# Editing a minibinder against a bacterial NTF2 family protein

The target is a bacterial nuclear transport factor 2 (NTF2) family protein.

Target sequence: MKKIFLSILILVISTESFAERTDSIPANPADVSTSDAIIKAVYDVISGPAGEKRNWDRMRTLFMPNARMMPTGKTQTGEGAIRTYSVEDYINGLGPILEANGFFETEIGRKTEQYGNILHAFSSYESRKTKADEKPFIRGINSFQLWNDGQRWWVLSILWESESKENPIPEKYIDKKPKATSIDQ

Starting binder: MLTKAQFYLRATFFGSLAQTAYEDGDEEGLQEQVKKLEKAVKQRFPGATKEEVKELVKEILRGFGVELNN

Backbone model:
């Protein structure tokens, strides 16, 4: 019984996992070796000046094949609204806009919790058209769900919401510069 | 012509930017997003009249708490 169950479990996992994880382009190990690296790679791959193509194949290597990208917001009555998109939907829908307009999204704070092979991060961001822009045109929080398969990290999902006047990003999710006073050294 | 998914992704993106501009009193920034929303609506619904485009943009922006004056 135990031997038969183990053999069946391994066969099922192997066939389903391999079928869903066939990639034509391997990830760069530097992008996926740590949780910090894969989060930074997501920000890097979508960022660039106007007129520059992004490396969307690099983007595809970061996400599980069935990964979900989920912008959320509120309706006029304050109810939550959410939509679920594939990585391909994101690339095809927003990719051309990011390339045409210029887009630089940078992380301004991160809180994580990890247990075994799972990690989540509240990654606060701000976005600019150019690096030289003094003010970001938008801020928000990306909620990352990450998974380590024993060889690398994967993005399973990103859920995000833009900051509003009525809902400013809490200070605890924004990294602060060290205090200027040297007395506290 | 935009697919449904492409349209919704762009409408959400431009709508969020419009909300921030509106809250900041940035009229130029708001009008920039209105123009981008109108373009996305025309690309999704190429047979729409100018009035239909403007009305749908108003509806999208109401979802972000933005009330246009025209």
């Amino acid at each position: 019984m135990k031997k038969i169950f183990l053999s069946i479990l391994i066969l099922v996992i192997s066939t389903e996992s391999f079928a869903e994880r066939t990639d034509s382009i391997p990830a760069n190990p530097a992008d996926v070796s740590t949780s910090d690296a894969i989060i930074k790679a997501v920000y890097d791959v979508i960022s660039g000046p106007a007129g520059e193509k992004r490396n969307w194949d690099r983007m595809r290597t970061l996400f599980m094949p069935n990964a979900r990208m989920m912008p959320t917001g509120k309706t006029q009555t304050g109810e939550g609204a959410i939509r679920t998109y594939s990585v391909e939907d994101y690339i095809n829908g927003l990719g051309p806009i990011l390339e045409a307009n210029g887009f630089f999204e940078t992380e301004i704070g991160r809180k994580t919790e990890q247990y075994g092979n799972i990690l989540h991060a509240f990654s606060s961001y701000e976005s600019r058209k150019t690096k030289a822009d003094e003010k970001p045109f938008i801020r928000g929080i990306n909620s990352f769900q990450l998974w380590n398969d024993g060889q690398r990290w994967w993005v399973l999902s990103i859920l995000w919401e833009s900051e509003s006047k009525e809902n400013p990003i809490p200070e605890k999710y924004i990294d602060k510069k060290p205090k200027a006073t040297s007395i506290d050294q | 012509m935009l697919t449904k998914a492409q349209f919704y992704l762009r409408a959400t993106f431009f709508g969020s930017l419009a909300q921030t501009a509106y809250e900041d009193g940035d009229e130029e920034g708001l009008q920039e997003q209105v123009k981008k929303l109108e373009k996305a609506v025309k690309q999704r619904f190429p047979g729409a009249t100018k009035e239909e485009v403007k009305e749908l943009v108003k509806e999208i922006l109401r979802g972000f708490g933005v009330e246009l004056n025209n």

The structures and binding effects described here are a model's presumably reasonable guesses, not measurements.

## 1. F13W and E23D

The binder's F13 rests against target residues L94, I97, L98 and F103, while its E23 touches the target's S164 and hydrogen-bonds with K165. With both edits, predicted affinity is lower, so the start remains the running best. W13 loses the target's I97, and D23 merely lies against K165. Poorer hydrophobic fit or the lost hydrogen bonds could be responsible.

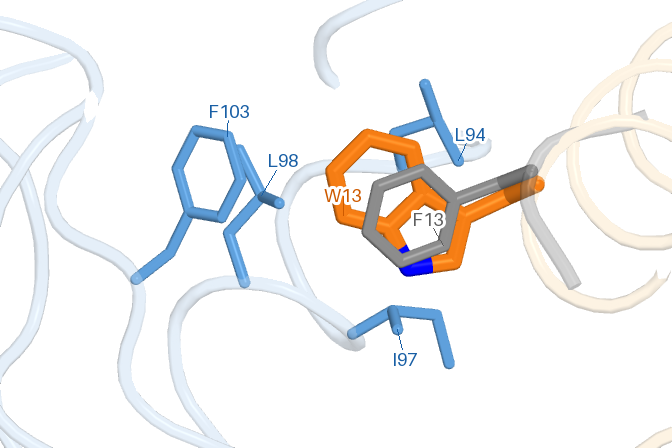
F13W with target residues L94, I97, L98 and F103, showing the old side chain in gray, the new in orange and the target's residues in blue. Only one of the repeated predictions is pictured each time, with dashes for its possible hydrogen bonds; some don't hold up in repeat predictions, and the text doesn't count them.

## 2. Y8E

In the binder's first helix, Y8 leans on the target's R83. Glutamate is predicted to boost binding greatly, and this mutant becomes the running best. E8 stays against R83, forms a salt bridge with it and hydrogen-bonds to the target's Y85. Pairing opposite charges probably outweighs the contacts lost at the binder's E23 and E32.

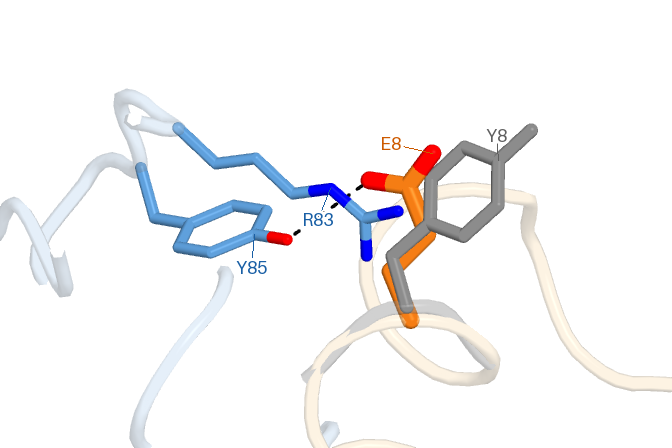
Y8E with target residues R83 and Y85.

## 3. E8R

Arginine replaces the glutamate that engages the target's R83 and Y85. By the model, this mutant is far less likely to bind, so E8 stays. R8 still touches R83, but its salt bridge and hydrogen bond are gone. Repulsion between the positive charges probably adds to that loss, despite contacts recovered by the binder's E23 and E32.

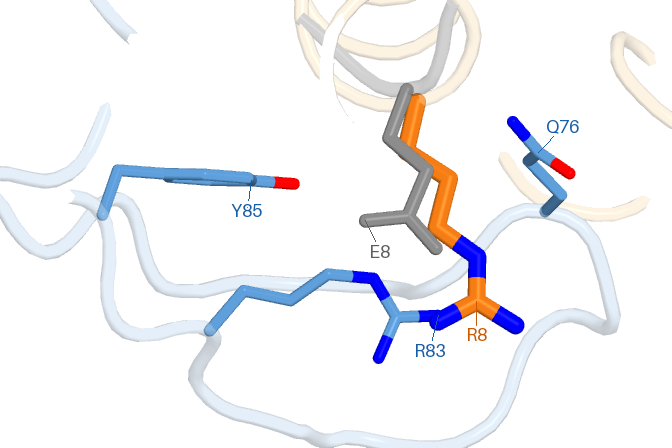
E8R with target residues Q76, R83 and Y85.

## 4. R62Y

R62, in the binder's third helix, only grazes the target's Q76. Predicted affinity is about the same with tyrosine, and the edit is not kept. Y62 sits more fully against Q76, but an aromatic ring on this polar loop residue seems to add little.

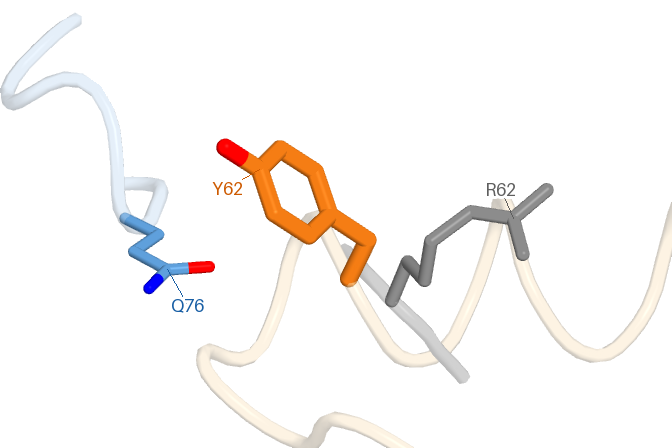
R62Y beside the target's Q76.

## 5. G63H

The binder's neighboring G63 also brushes the target's Q76. Histidine is predicted to impair binding, so glycine stays. H63 makes the same faint contact, which leaves the decline unexplained.

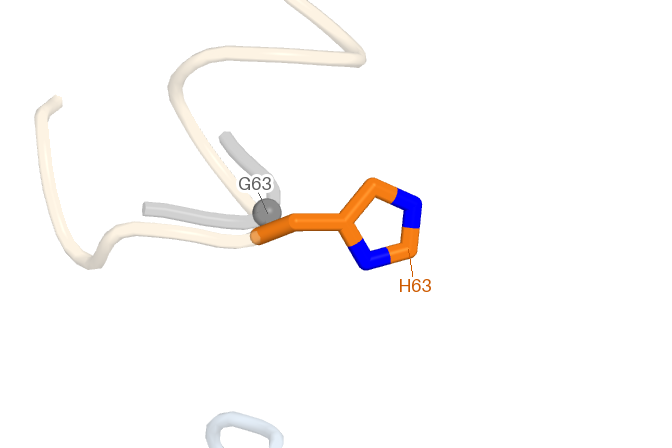
G63H, with no target residue near enough to be drawn.

## 6. A5K

Early in the binder's first helix, A5 lies against the target's Y85 and D89. Predicted affinity is higher with lysine, and A5K joins Y8E in the running best. K5 keeps both neighbors and adds a salt bridge to D89, the likely source of the gain. Elsewhere, the binder's Q6 and E23 gain hydrogen bonds to the target's backbone, while its T20 loses one.

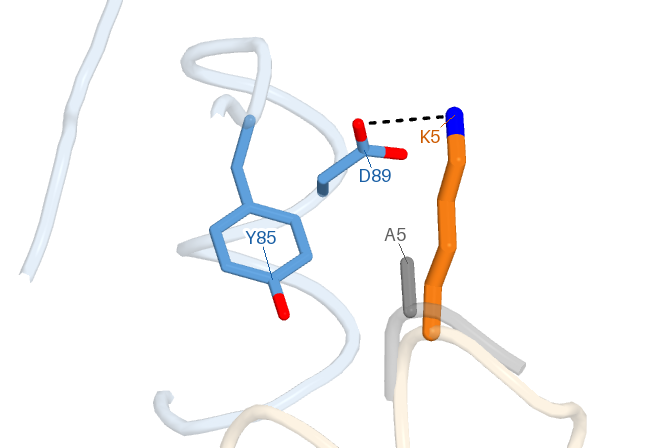
A5K with target residues Y85 and D89.

## 7. R62S

In the running best, the binder's R62 hydrogen-bonds through its backbone to the target's Q76. Serine leaves predicted binding essentially unchanged and is not carried forward. S62 also hydrogen-bonds to Q76, suggesting that arginine's length and charge matter little here.

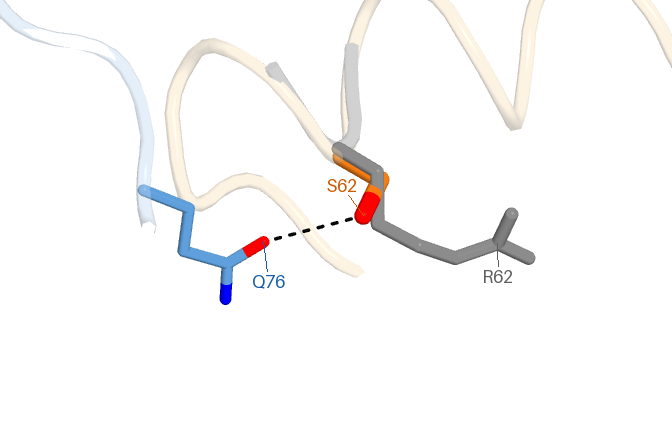
R62S beside the target's Q76.

## 8. F13P

Proline replaces the binder's F13, whose ring meets the target's L94, I97, L98 and F103. The edit is predicted to diminish binding sharply and is dropped. The model cannot place this mutant reliably, so its contacts are unknown. Proline removes the ring and lacks the backbone hydrogen that a helix relies on, so both packing and fold may suffer.

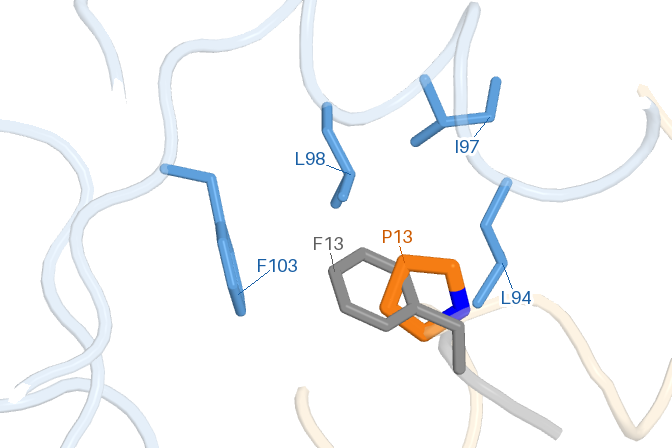
F13P laid onto the earlier design's pose, with target residues L94, I97, L98 and F103.

## 9. R62K

The binder's R62, with its backbone hydrogen bond to the target's Q76, now becomes lysine. By the model, the mutant is about as likely to bind, and the running best stands. K62 hardly reaches Q76, so that hydrogen bond appears dispensable, though one gained between the binder's E23 and the target's K165 may compensate.

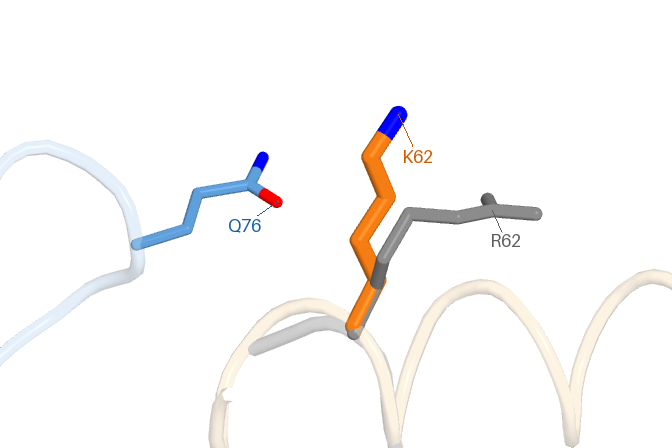
R62K beside the target's Q76.

## 10. D24H and K36R

The binder's D24 forms a salt bridge with the target's K135, and its K36, in the second helix, skims the target's N101. Together the edits leave predicted affinity about level, and neither is kept. H24 has no stable target contact, while R36 rests on N101 and hydrogen-bonds to it. The loss and gain may cancel, or both may be minor.

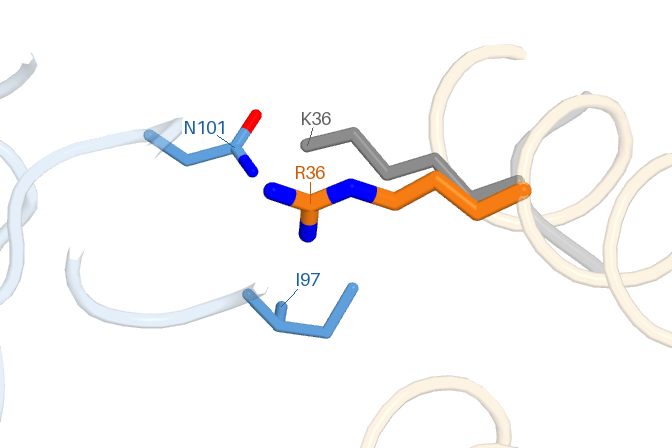
K36R with target residues I97 and N101.

## 11. E8P and K36I

This mutant alters the binder's E8, partner to the target's R83 and Y85, and its K36, which just reaches the target's N101. Predicted affinity is far lower, and both edits are discarded. No trustworthy bound arrangement emerges. Proline is the likelier cause, since it removes the negative charge and may distort the first helix, but K36I is not tested alone.

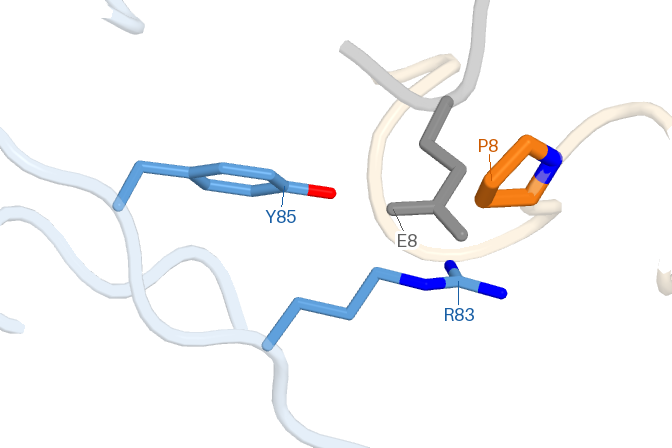
E8P laid onto the earlier design's pose, with target residues R83 and Y85.

## 12. T12H and L17I

In the binder's first helix, T12 lightly contacts the target's P71 and R83, while L17 sits on the target's F137 and I138. The pair is predicted to improve binding and enters the running best alongside K5 and E8. H12 settles against P71 and hydrogen-bonds to the backbone of the target's T72, whereas I17 retains only F137. Histidine's longer reach and polar ring plausibly suit this strand, though neither edit can be credited separately.

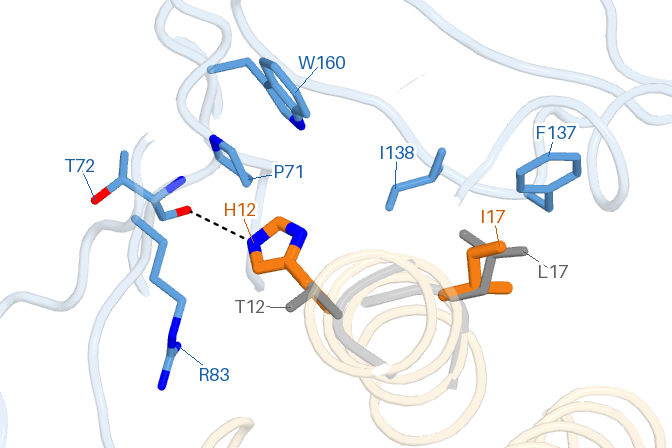
T12H and L17I with target residues P71, T72, R83, F137, I138 and W160.

## 13. K36N and R62L

The binder's K36 now lies near the target's K129, another positive charge, and its R62 grazes the target's Q76. Predicted binding hardly moves, so the running best is retained. N36 makes no lasting target contact, L62 still only grazes Q76, and the binder's Q6 loses its hydrogen bond to the target's N92 backbone. Any relief of repulsion is apparently small or offset.

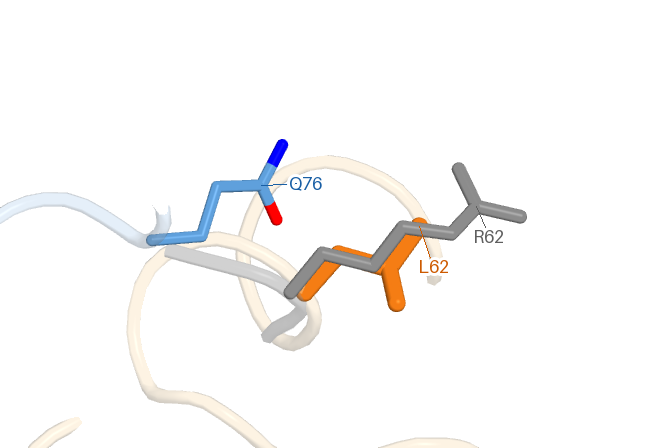
R62L beside the target's Q76.

## 14. L9Y and E23Y

The binder's L9 nestles among the target's Y85, D89 and L94, while its E23 touches the target's S164 and K165, hydrogen-bonding to the latter's backbone. By the model, the mutant is much less likely to bind, and it is set aside. Y9 additionally reaches the target's P71, Y90 and W160, Y23 only lies against K165, and the binder's E8 no longer rests closely on the target's R83. More contact need not mean better fit: Y9 may crowd its site, although the losses at position 23 could also matter.

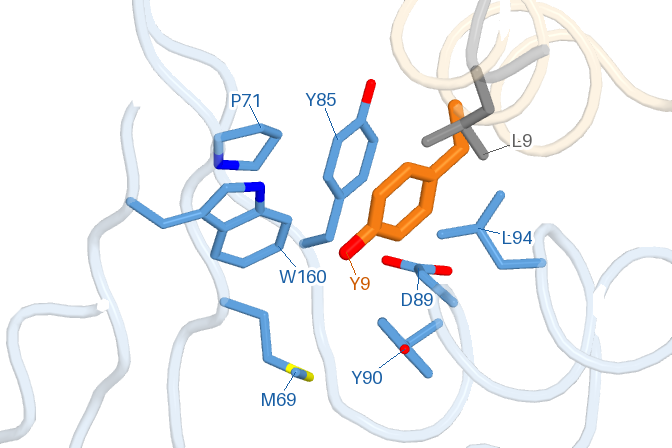
L9Y with target residues M69, P71, Y85, D89, Y90, L94 and W160.

## 15. G63S

The binder's G63 makes glancing contact with the target's K74, T75 and Q76. With serine, predicted affinity is much the same, and the edit is not adopted. S63 sits closer against T75 and Q76, to no evident benefit. This position may accommodate a small side chain more easily than histidine.

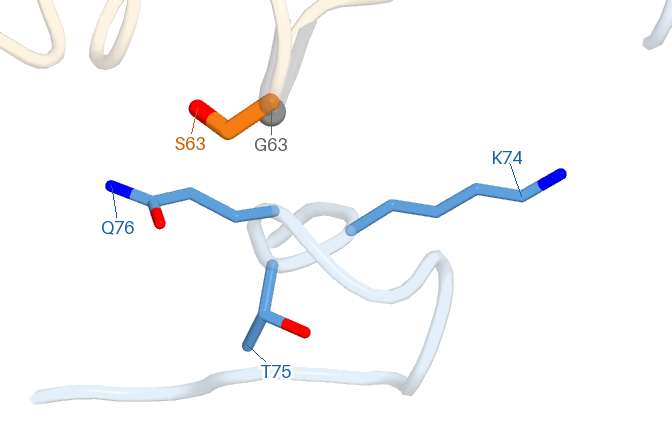
G63S with target residues K74, T75 and Q76.

## The overall best design

Mutant 12 is the overall best, carrying A5K, Y8E, T12H and L17I. Its predicted affinity is far higher than the start's, and its interface is modelled with confidence.

Final binder: MLTKKQFELRAHFFGSIAQTAYEDGDEEGLQEQVKKLEKAVKQRFPGATKEEVKELVKEILRGFGVELNN

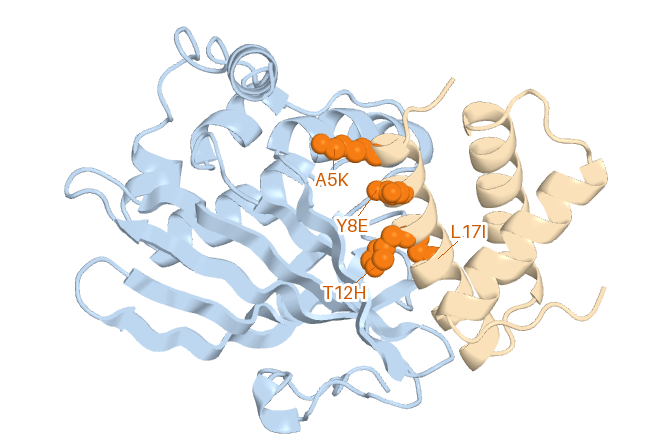
The final complex, with the target in pale blue, the binder in pale orange and side chains that differ from the start as orange spheres.

## What this target wants from a binder

The predictions favor an interface carried by the binder's first helix, with charges that complement the target's. The clearest preference is glutamate at binder position 8, facing the target's R83 and Y85, followed by lysine at position 5, facing the target's D89.

They also favor hydrophobic side chains that fit: binder L9 against the target's Y85 and L94, and binder F13 on the target's L94, I97, L98 and F103. Binder H12 and I17 are favored as a pair, meeting the target's strands at P71, T72 and F137. Binder E23 reaches the target's loop at K165 and seems worth keeping, though it is never edited alone. Binder position 62 tolerates varied side chains, and position 36 shows no clear preference.

On the binder, the predictions argue against positive charge at position 8, proline within the first helix and histidine at position 63. More tentatively, they discourage enlarging L9 or F13.